# Stepwise mutation of a minibinder against an Fe/B12 periplasmic-binding protein

The target is the Fe/B12 periplasmic-binding domain-containing protein from Chroogloeocystis siderophila, possibly just one domain of it.

Target sequence: MGKTCVPLNPQRVVTIDPFSLENVLAFGIQPVGVAASSDWLEDRDYLRDSLLNIETVGDFTQPSLEKILTLKPDLILGLTEDKKIYSQLMQIAPTILFDFASSGQWKDILMHNAETLGMTDVANQLMMAYSEALLKVE

Starting binder: MIPFILLIMIALRAYGLDEEDNGELTEEDKKYVREIMRLSSEGIVISEERREKLLKILKKIIKDEQ

Here is the predicted structure of the unmutated complex.
Amino acid sequence: MGKTCVPLNPQRVVTIDPFSLENVLAFGIQPVGVAASSDWLEDRDYLRDSLLNIETVGDFTQPSLEKILTLKPDLILGLTEDKKIYSQLMQIAPTILFDFASSGQWKDILMHNAETLGMTDVANQLMMAYSEALLKVE
Amino acid sequence: MIPFILLIMIALRAYGLDEEDNGELTEEDKKYVREIMRLSSEGIVISEERREKLLKILKKIIKDEQ
């Protein structure tokens, strides 16, 4: 897992795992590239409106370094499953890989992604609405 | 509203919605989640009643994962 200095207002984000992709989309950011198989994307109709003209850069088991490089990202987000290519990713752009070991970590990782992307106000509003909505259905 | 539904889907997936061996959710629950995904992809506004049921499904999987 790498932690780098956050670039000011990232404009060209590449996500190399499904969780990072969904986080970025929830904040209203359109990634310039995603590592996802066509089968995976076809099964997720709910992402269709958010993935207009998306460029795939391999799939999440084998991200394509060549395709990622051609997109000229200023930030790469992923999980530690890709740690073996971390140094190569860092040669392309600042890279953050999160260790997502248990289900309960999703909130913390989402907030770290929001901090990285300058979206903490959006993320806090979403999480507050989520928590309030869950309480109401008890 | 679209980001809120996506946040619920993120949570559902983190707690095991897509796992083959998920005994906490019924087939009807999974079918309902897929229907909400379809409606959202078509731009249909998800009613408060539908959101509440989706959240009830989420609470089932959260409680069983703790």

All structures and effects on binding here are computational predictions, not measurements.

## Step 1: p.Ser41Gly/p.Ile62Val

Binder Ser41, in helix 2, rests against target Asp45, while Ile62, in helix 3, grazes target Tyr130 and Leu134. Think of this pair as a large predicted downgrade to binding. The variant cannot be placed reliably, possibly because glycine loosens helix 2.

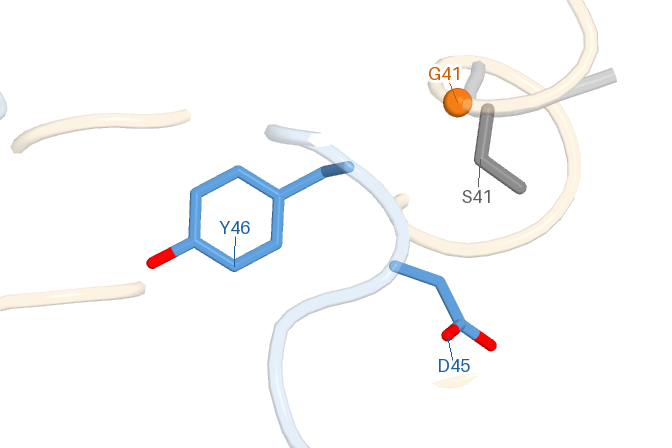
p.Ser41Gly near target Asp45 and Tyr46, with the old side chain gray, the new one orange and target residues blue. These views use one predicted model apiece and draw its polar contacts as dashes; the text follows the consensus of the predictions, so the two can differ.

## Step 2: p.Met9Phe/p.Ala11Leu/p.Ser41Glu

In binder helix 1, Met9 touches target Tyr46, and Ala11 meets target Trp106 and Tyr130. Ser41 adjoins target Asp45. The predicted effect is strongly unfavorable for binding. No dependable complex emerges. Leucine may crowd the aromatic rings, and glutamate may repel Asp45.

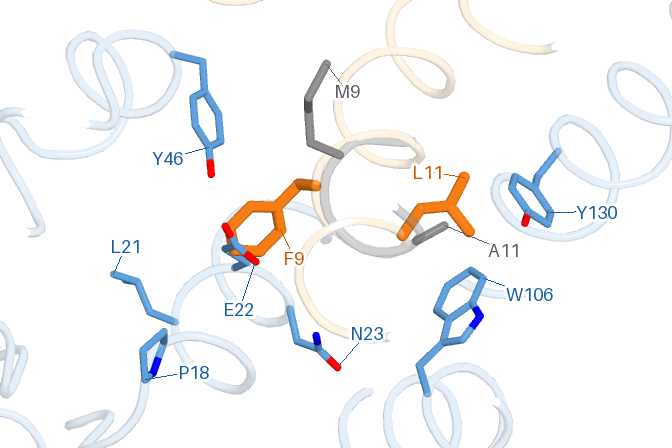
p.Met9Phe/p.Ala11Leu with target Tyr46, Trp106 and Tyr130.

## Step 3: p.Ser41Phe/p.Lys59Tyr

Binder Ser41 lies against target Asp45. Lys59, in helix 3, contacts target Leu134 and Val137 and hydrogen-bonds to the Leu134 backbone. For this pair, predicted binding is much lower. The binder's placement becomes uncertain. Phenylalanine may be too bulky, and tyrosine may not reproduce lysine's hydrogen bond.

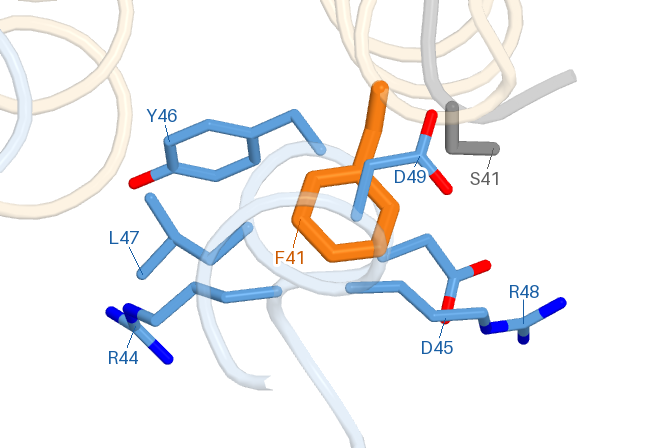
p.Ser41Phe near target Asp45, Tyr46 and Arg48.

## Step 4: p.Tyr15Ser/p.Met37Leu/p.Ser41Lys

Binder Tyr15, in helix 1, leans on target Ser103 and Trp106, hydrogen-bonding to the latter. In helix 2, Met37 touches target Tyr46 and Ser41 touches Asp45. The change is predicted to hurt binding badly. No clear binding mode remains. Losing the ring beside Trp106 could contribute, and a potential charge partner for Asp45 does not rescue the combination.

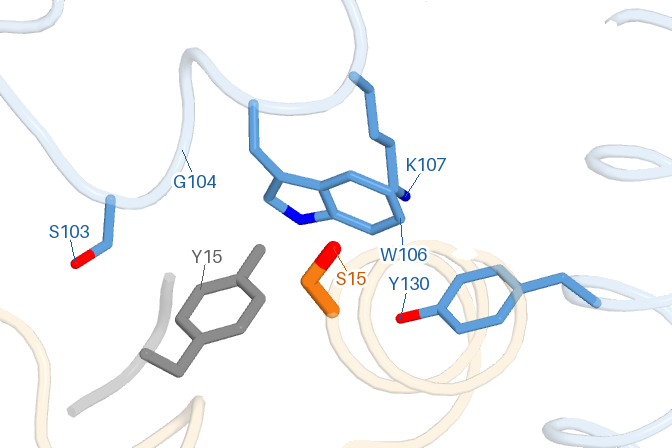
p.Tyr15Ser near target Ser103 and Trp106.

## Step 5: p.Arg13Ile/p.Lys59Leu

Binder Arg13, in helix 1, forms a salt bridge with target Glu22, though it sits near the positively charged Arg44. Lys59 hydrogen-bonds to the target's Leu134 backbone. Think of these mutations as a major predicted downgrade. The complex is poorly defined, plausibly because neither hydrocarbon side chain can replace those polar bonds.

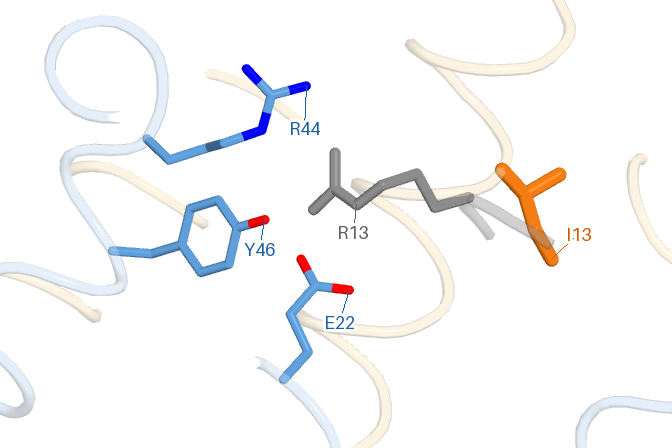
p.Arg13Ile with target Glu22, Arg44 and Tyr46.

## Step 6: p.Leu6Met/p.Ala14Leu/p.Glu65Thr

In binder helix 1, Leu6 contacts target Leu25, Ala26 and Tyr46, while Ala14 touches Trp106 and hydrogen-bonds through its backbone to Ser103. Binder Glu65 only brushes Ser103. The computed effect on binding is highly unfavorable. No convincing arrangement is found. One suspect is position 14, whose close backbone approach may leave little room for leucine.

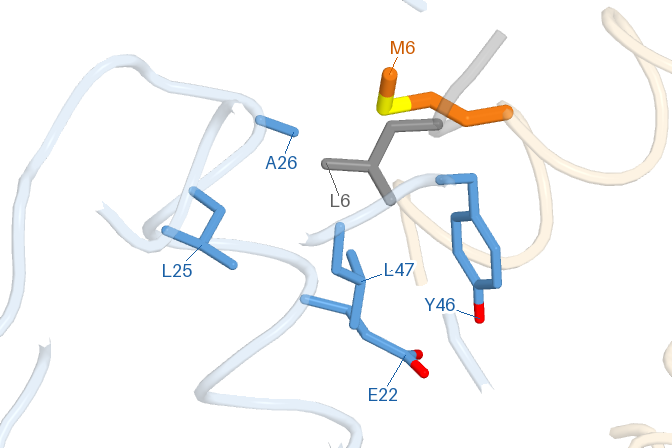
p.Leu6Met near target Leu25, Ala26 and Tyr46.

## Step 7: p.Ile2Asn/p.Leu58Ala

Binder Ile2, in the N-terminal loop, has no consistent target partner. Leu58, in helix 3, rests on target Tyr130. With this pair, predicted binding is much higher, and it becomes the running best.

Neither new residue holds a lasting target contact. Elsewhere, binder Met1 and Ser41 meet target Tyr46 as Leu6 and Met9 leave it, binder Ile8 reaches target Tyr130, and Tyr15 loses its hydrogen bond to target Trp106. These shifts do not clearly explain the gain, although polar asparagine may suit the start of a helix.

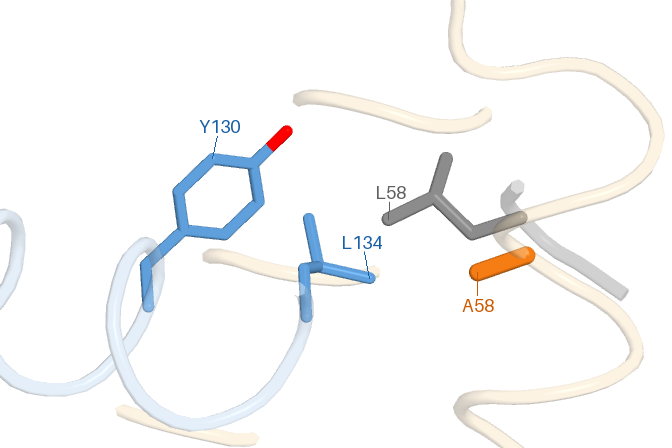
p.Leu58Ala beside target Tyr130 and Leu134.

## Step 8: p.Ile10Thr/p.Ser41Gly/p.Leu55His

Binder Ile10, in helix 1, sits against target Phe19, Glu22 and Trp106. Ser41 now touches target Tyr46, and Leu55, in helix 3, covers target Ala133, Leu134 and Val137. The change hurts predicted binding severely. The binder finds no settled position, perhaps because threonine and histidine bring polar groups into largely hydrophobic contacts.

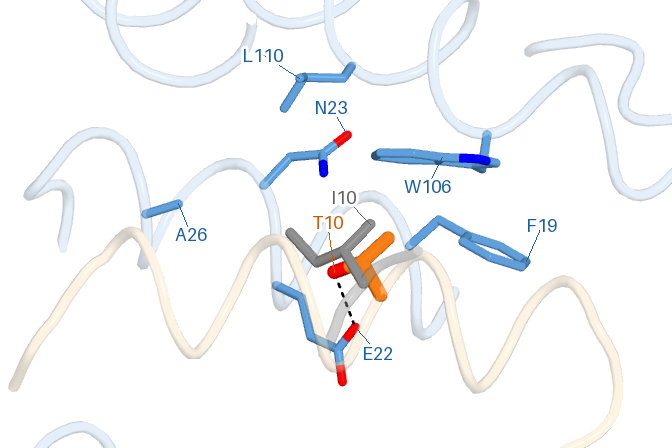
p.Ile10Thr with target Phe19, Glu22 and Trp106.

## Step 9: p.Phe4Leu/p.Ser40Ile/p.Ala58Leu

Binder Phe4, in helix 1, lies across target Ala129, Tyr130 and Ala133. Ser40, in helix 2, and Ala58 have no regular target partners. Think of this set as a predicted upgrade to binding. It becomes the running best, retaining Asn2.

Leu4 keeps Ala129 and Tyr130, Ile40 reaches target Tyr46, and the restored Leu58 touches target Tyr130 and Leu134. Binder Pro3 gains target Ala26, Met9 regains Tyr46, and Arg13 hydrogen-bonds to the target's Asp43 backbone. Some contacts lapse, including binder Ile10 with target Phe19. Added hydrophobic coverage probably helps, but no single mutation can take the credit.

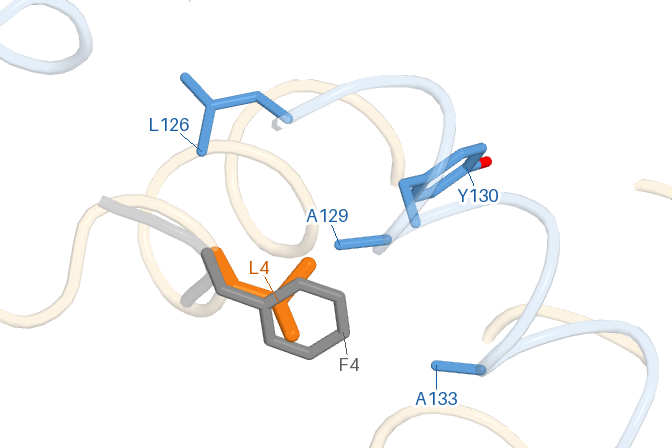
p.Phe4Leu near target Ala129, Tyr130 and Ala133.

## Step 10: p.Ser41Phe/p.Leu55His

Binder Ser41 now touches target Asp45 and makes a backbone hydrogen bond to Arg48. Leu55 still covers target Ala133, Leu134 and Val137. The predicted effect is sharply unfavorable for binding. No trustworthy complex forms. Both mutations appeared in earlier setbacks, always with others, so either could be responsible.

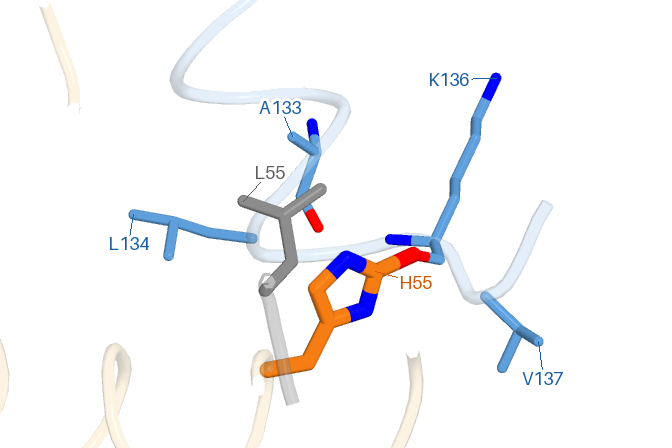
p.Leu55His with target Ala133, Leu134 and Val137.

## Step 11: p.Leu7Arg/p.Tyr15Ser/p.Glu48Val

Binder Leu7, in helix 1, nestles among target Trp106, Leu110, Leu126, Met127 and Tyr130. Tyr15 again hydrogen-bonds to Trp106, and Glu48, in helix 3, forms a salt bridge with target Lys136. For this trio, modelled binding is far lower. The docking is unresolved. Burying arginine in a hydrophobic pocket is probably costly, and the other mutations remove polar bonds.

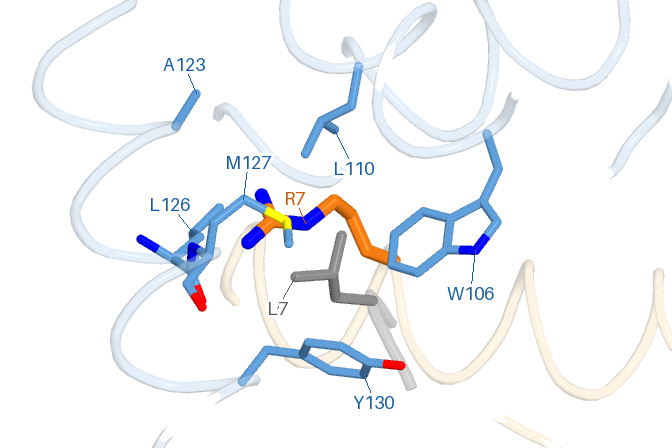
p.Leu7Arg among target Trp106, Leu110, Leu126, Met127 and Tyr130.

## Step 12: p.Leu7Met/p.Glu52Ala/p.Lys59Glu

Binder Leu7 fills that same pocket. In helix 3, Glu52 touches target Val137, and Lys59 hydrogen-bonds to the target backbone at Leu134 and Val137. This change is expected to hurt binding.

Met7 keeps leucine's partners, but Ala52 hardly reaches Val137. Glu59 loses the hydrogen bonds and lands beside target Glu138, so charge repulsion is a plausible cause. Binder Arg13 also loses its bond to the target's Asp43 backbone.

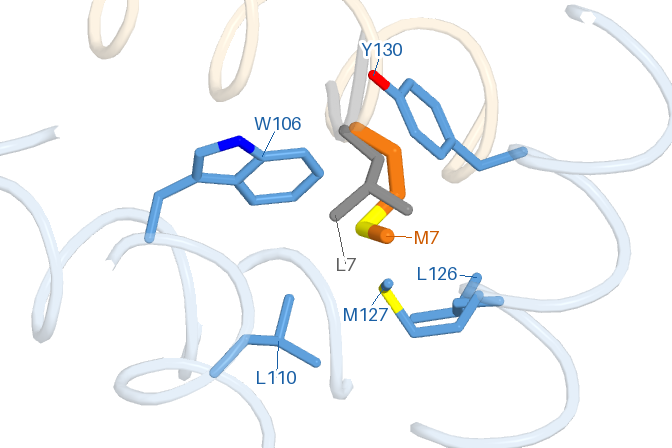
p.Leu7Met among target Trp106, Leu110, Leu126, Met127 and Tyr130.

## Step 13: p.Arg13Asp/p.Ala14Glu/p.Lys56Gly

Binder Arg13 now forms a salt bridge with target Asp43 and hydrogen-bonds to its backbone and to Tyr46. Ala14 sits against target Ser103 and Trp106, and Lys56, in helix 3, against Val137. Think of the combination as a steep downgrade in predicted binding.

Asp13 pairs with target Arg44 but approaches the negatively charged Glu22. Glu14 touches target Phe19 and Trp106 without the bond to Ser103, and Gly56 scarcely meets Val137. The new salt bridge apparently cannot offset these losses.

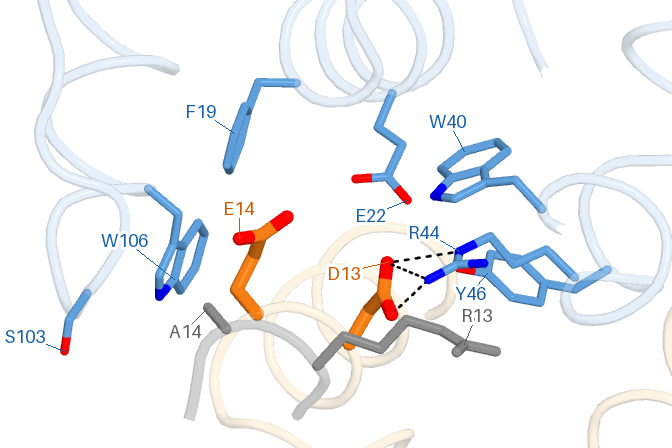
p.Arg13Asp/p.Ala14Glu near target Phe19, Glu22, Arg44, Ser103 and Trp106.

## Step 14: p.Leu7Phe/p.Arg13Ser/p.Leu55Pro

Binder Leu7 occupies the target's Trp106 pocket, Arg13 bonds to target Asp43 and Tyr46, and Leu55 covers target Ala133, Leu134 and Val137. The computed effect is very unfavorable for binding. No credible placement results. Phenylalanine may overfill the pocket, serine is probably too short for arginine's partners, and proline may disrupt helix 3.

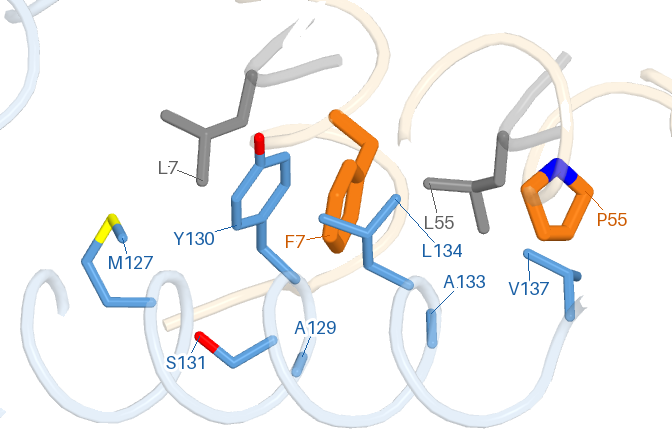
p.Leu7Phe/p.Leu55Pro near target Met127, Tyr130, Leu134 and Val137.

## Step 15: p.Leu4Met/p.Arg13Gln

Binder Leu4 contacts target Ala129 and Tyr130, while Arg13 engages target Asp43 and Tyr46. For this pair, predicted binding is much lower.

Met4 keeps the same partners. Gln13 hydrogen-bonds to target Arg44 but gives up Asp43 and Tyr46. Binder Ile10 and Ala14 gain target Phe19, while Leu58 loses target Leu134. Losing arginine's charge and reach seems the likelier cause, although it is not tested alone.

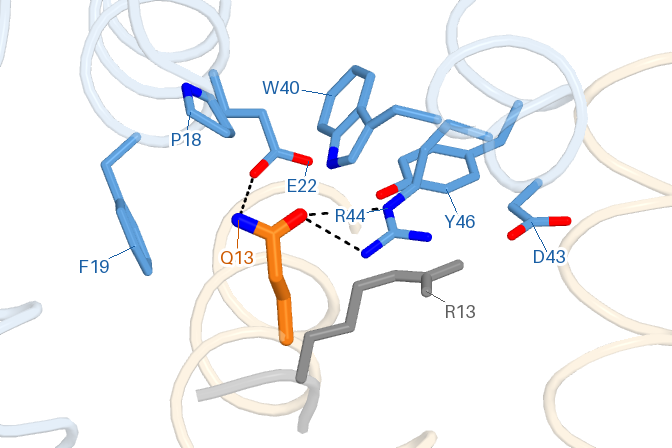
p.Arg13Gln with target Asp43, Arg44 and Tyr46.

## Step 16: p.Pro3Ala/p.Leu4Lys/p.Leu58Ile

Binder Pro3, early in helix 1, touches target Ala26 and Leu126. Leu4 meets target Ala129 and Tyr130, and Leu58 meets Tyr130 and Leu134. The change is predicted to hurt binding greatly. The interface cannot be assigned with confidence. Lysine's charge may sit poorly on this largely hydrophobic surface, though the other mutations could contribute.

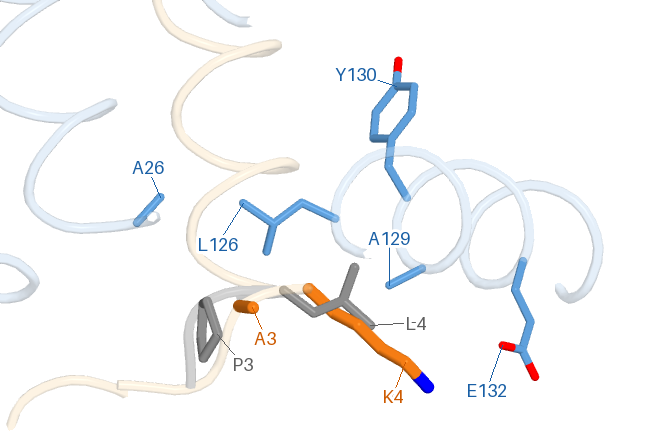
p.Pro3Ala/p.Leu4Lys near target Ala26, Leu126, Ala129 and Tyr130.

## The best design and what the target favors

The overall best comes from step 9 and carries p.Ile2Asn/p.Phe4Leu/p.Ser40Ile, with Leu58 restored. Its interface is confidently modelled, and its predicted binding is far better than the starting binder's.

Final binder: MNPLILLIMIALRAYGLDEEDNGELTEEDKKYVREIMRLISEGIVISEERREKLLKILKKIIKDEQ

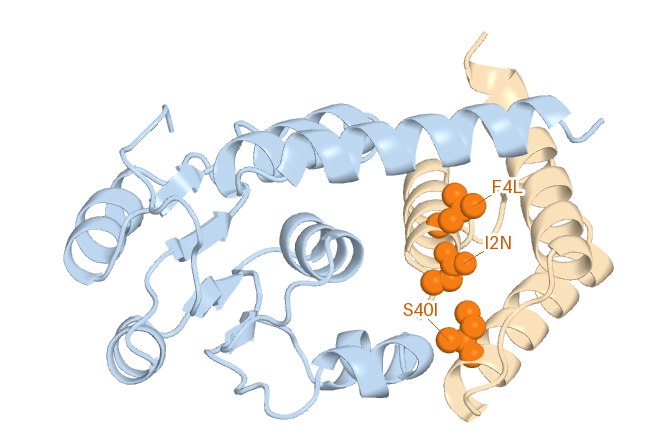
The final complex, with the target pale blue, the binder pale orange and side chains that differ from the start as orange spheres.

Every step combines mutations, so preferences at individual positions are inferences. The predictions favor a hydrophobic face on binder helix 1, with Leu4, Leu7 and Ile10 against the target surface around Trp106 and Tyr130. Small alanines at 11 and 14 and aromatic Tyr15 complete the fit at Trp106. Binder Met9, Met37 and Ile40 cover target Tyr46, while Leu55 and Leu58 cover the target helix bearing Tyr130 and Leu134.

Around those contacts, the predictions favor long, positive binder side chains: Arg13 for target Asp43 and Tyr46, and Lys59 for the target backbone at Leu134 and Val137. They also favor keeping small, polar Ser41 beside target Asp45, since every variant replacing it fares far worse.

The predictions argue against charged or polar groups at binder positions 4, 7, 10 and 55, extra bulk at 11 and 14, acids at 13 and 59, and glycine or proline substitutions within the helices.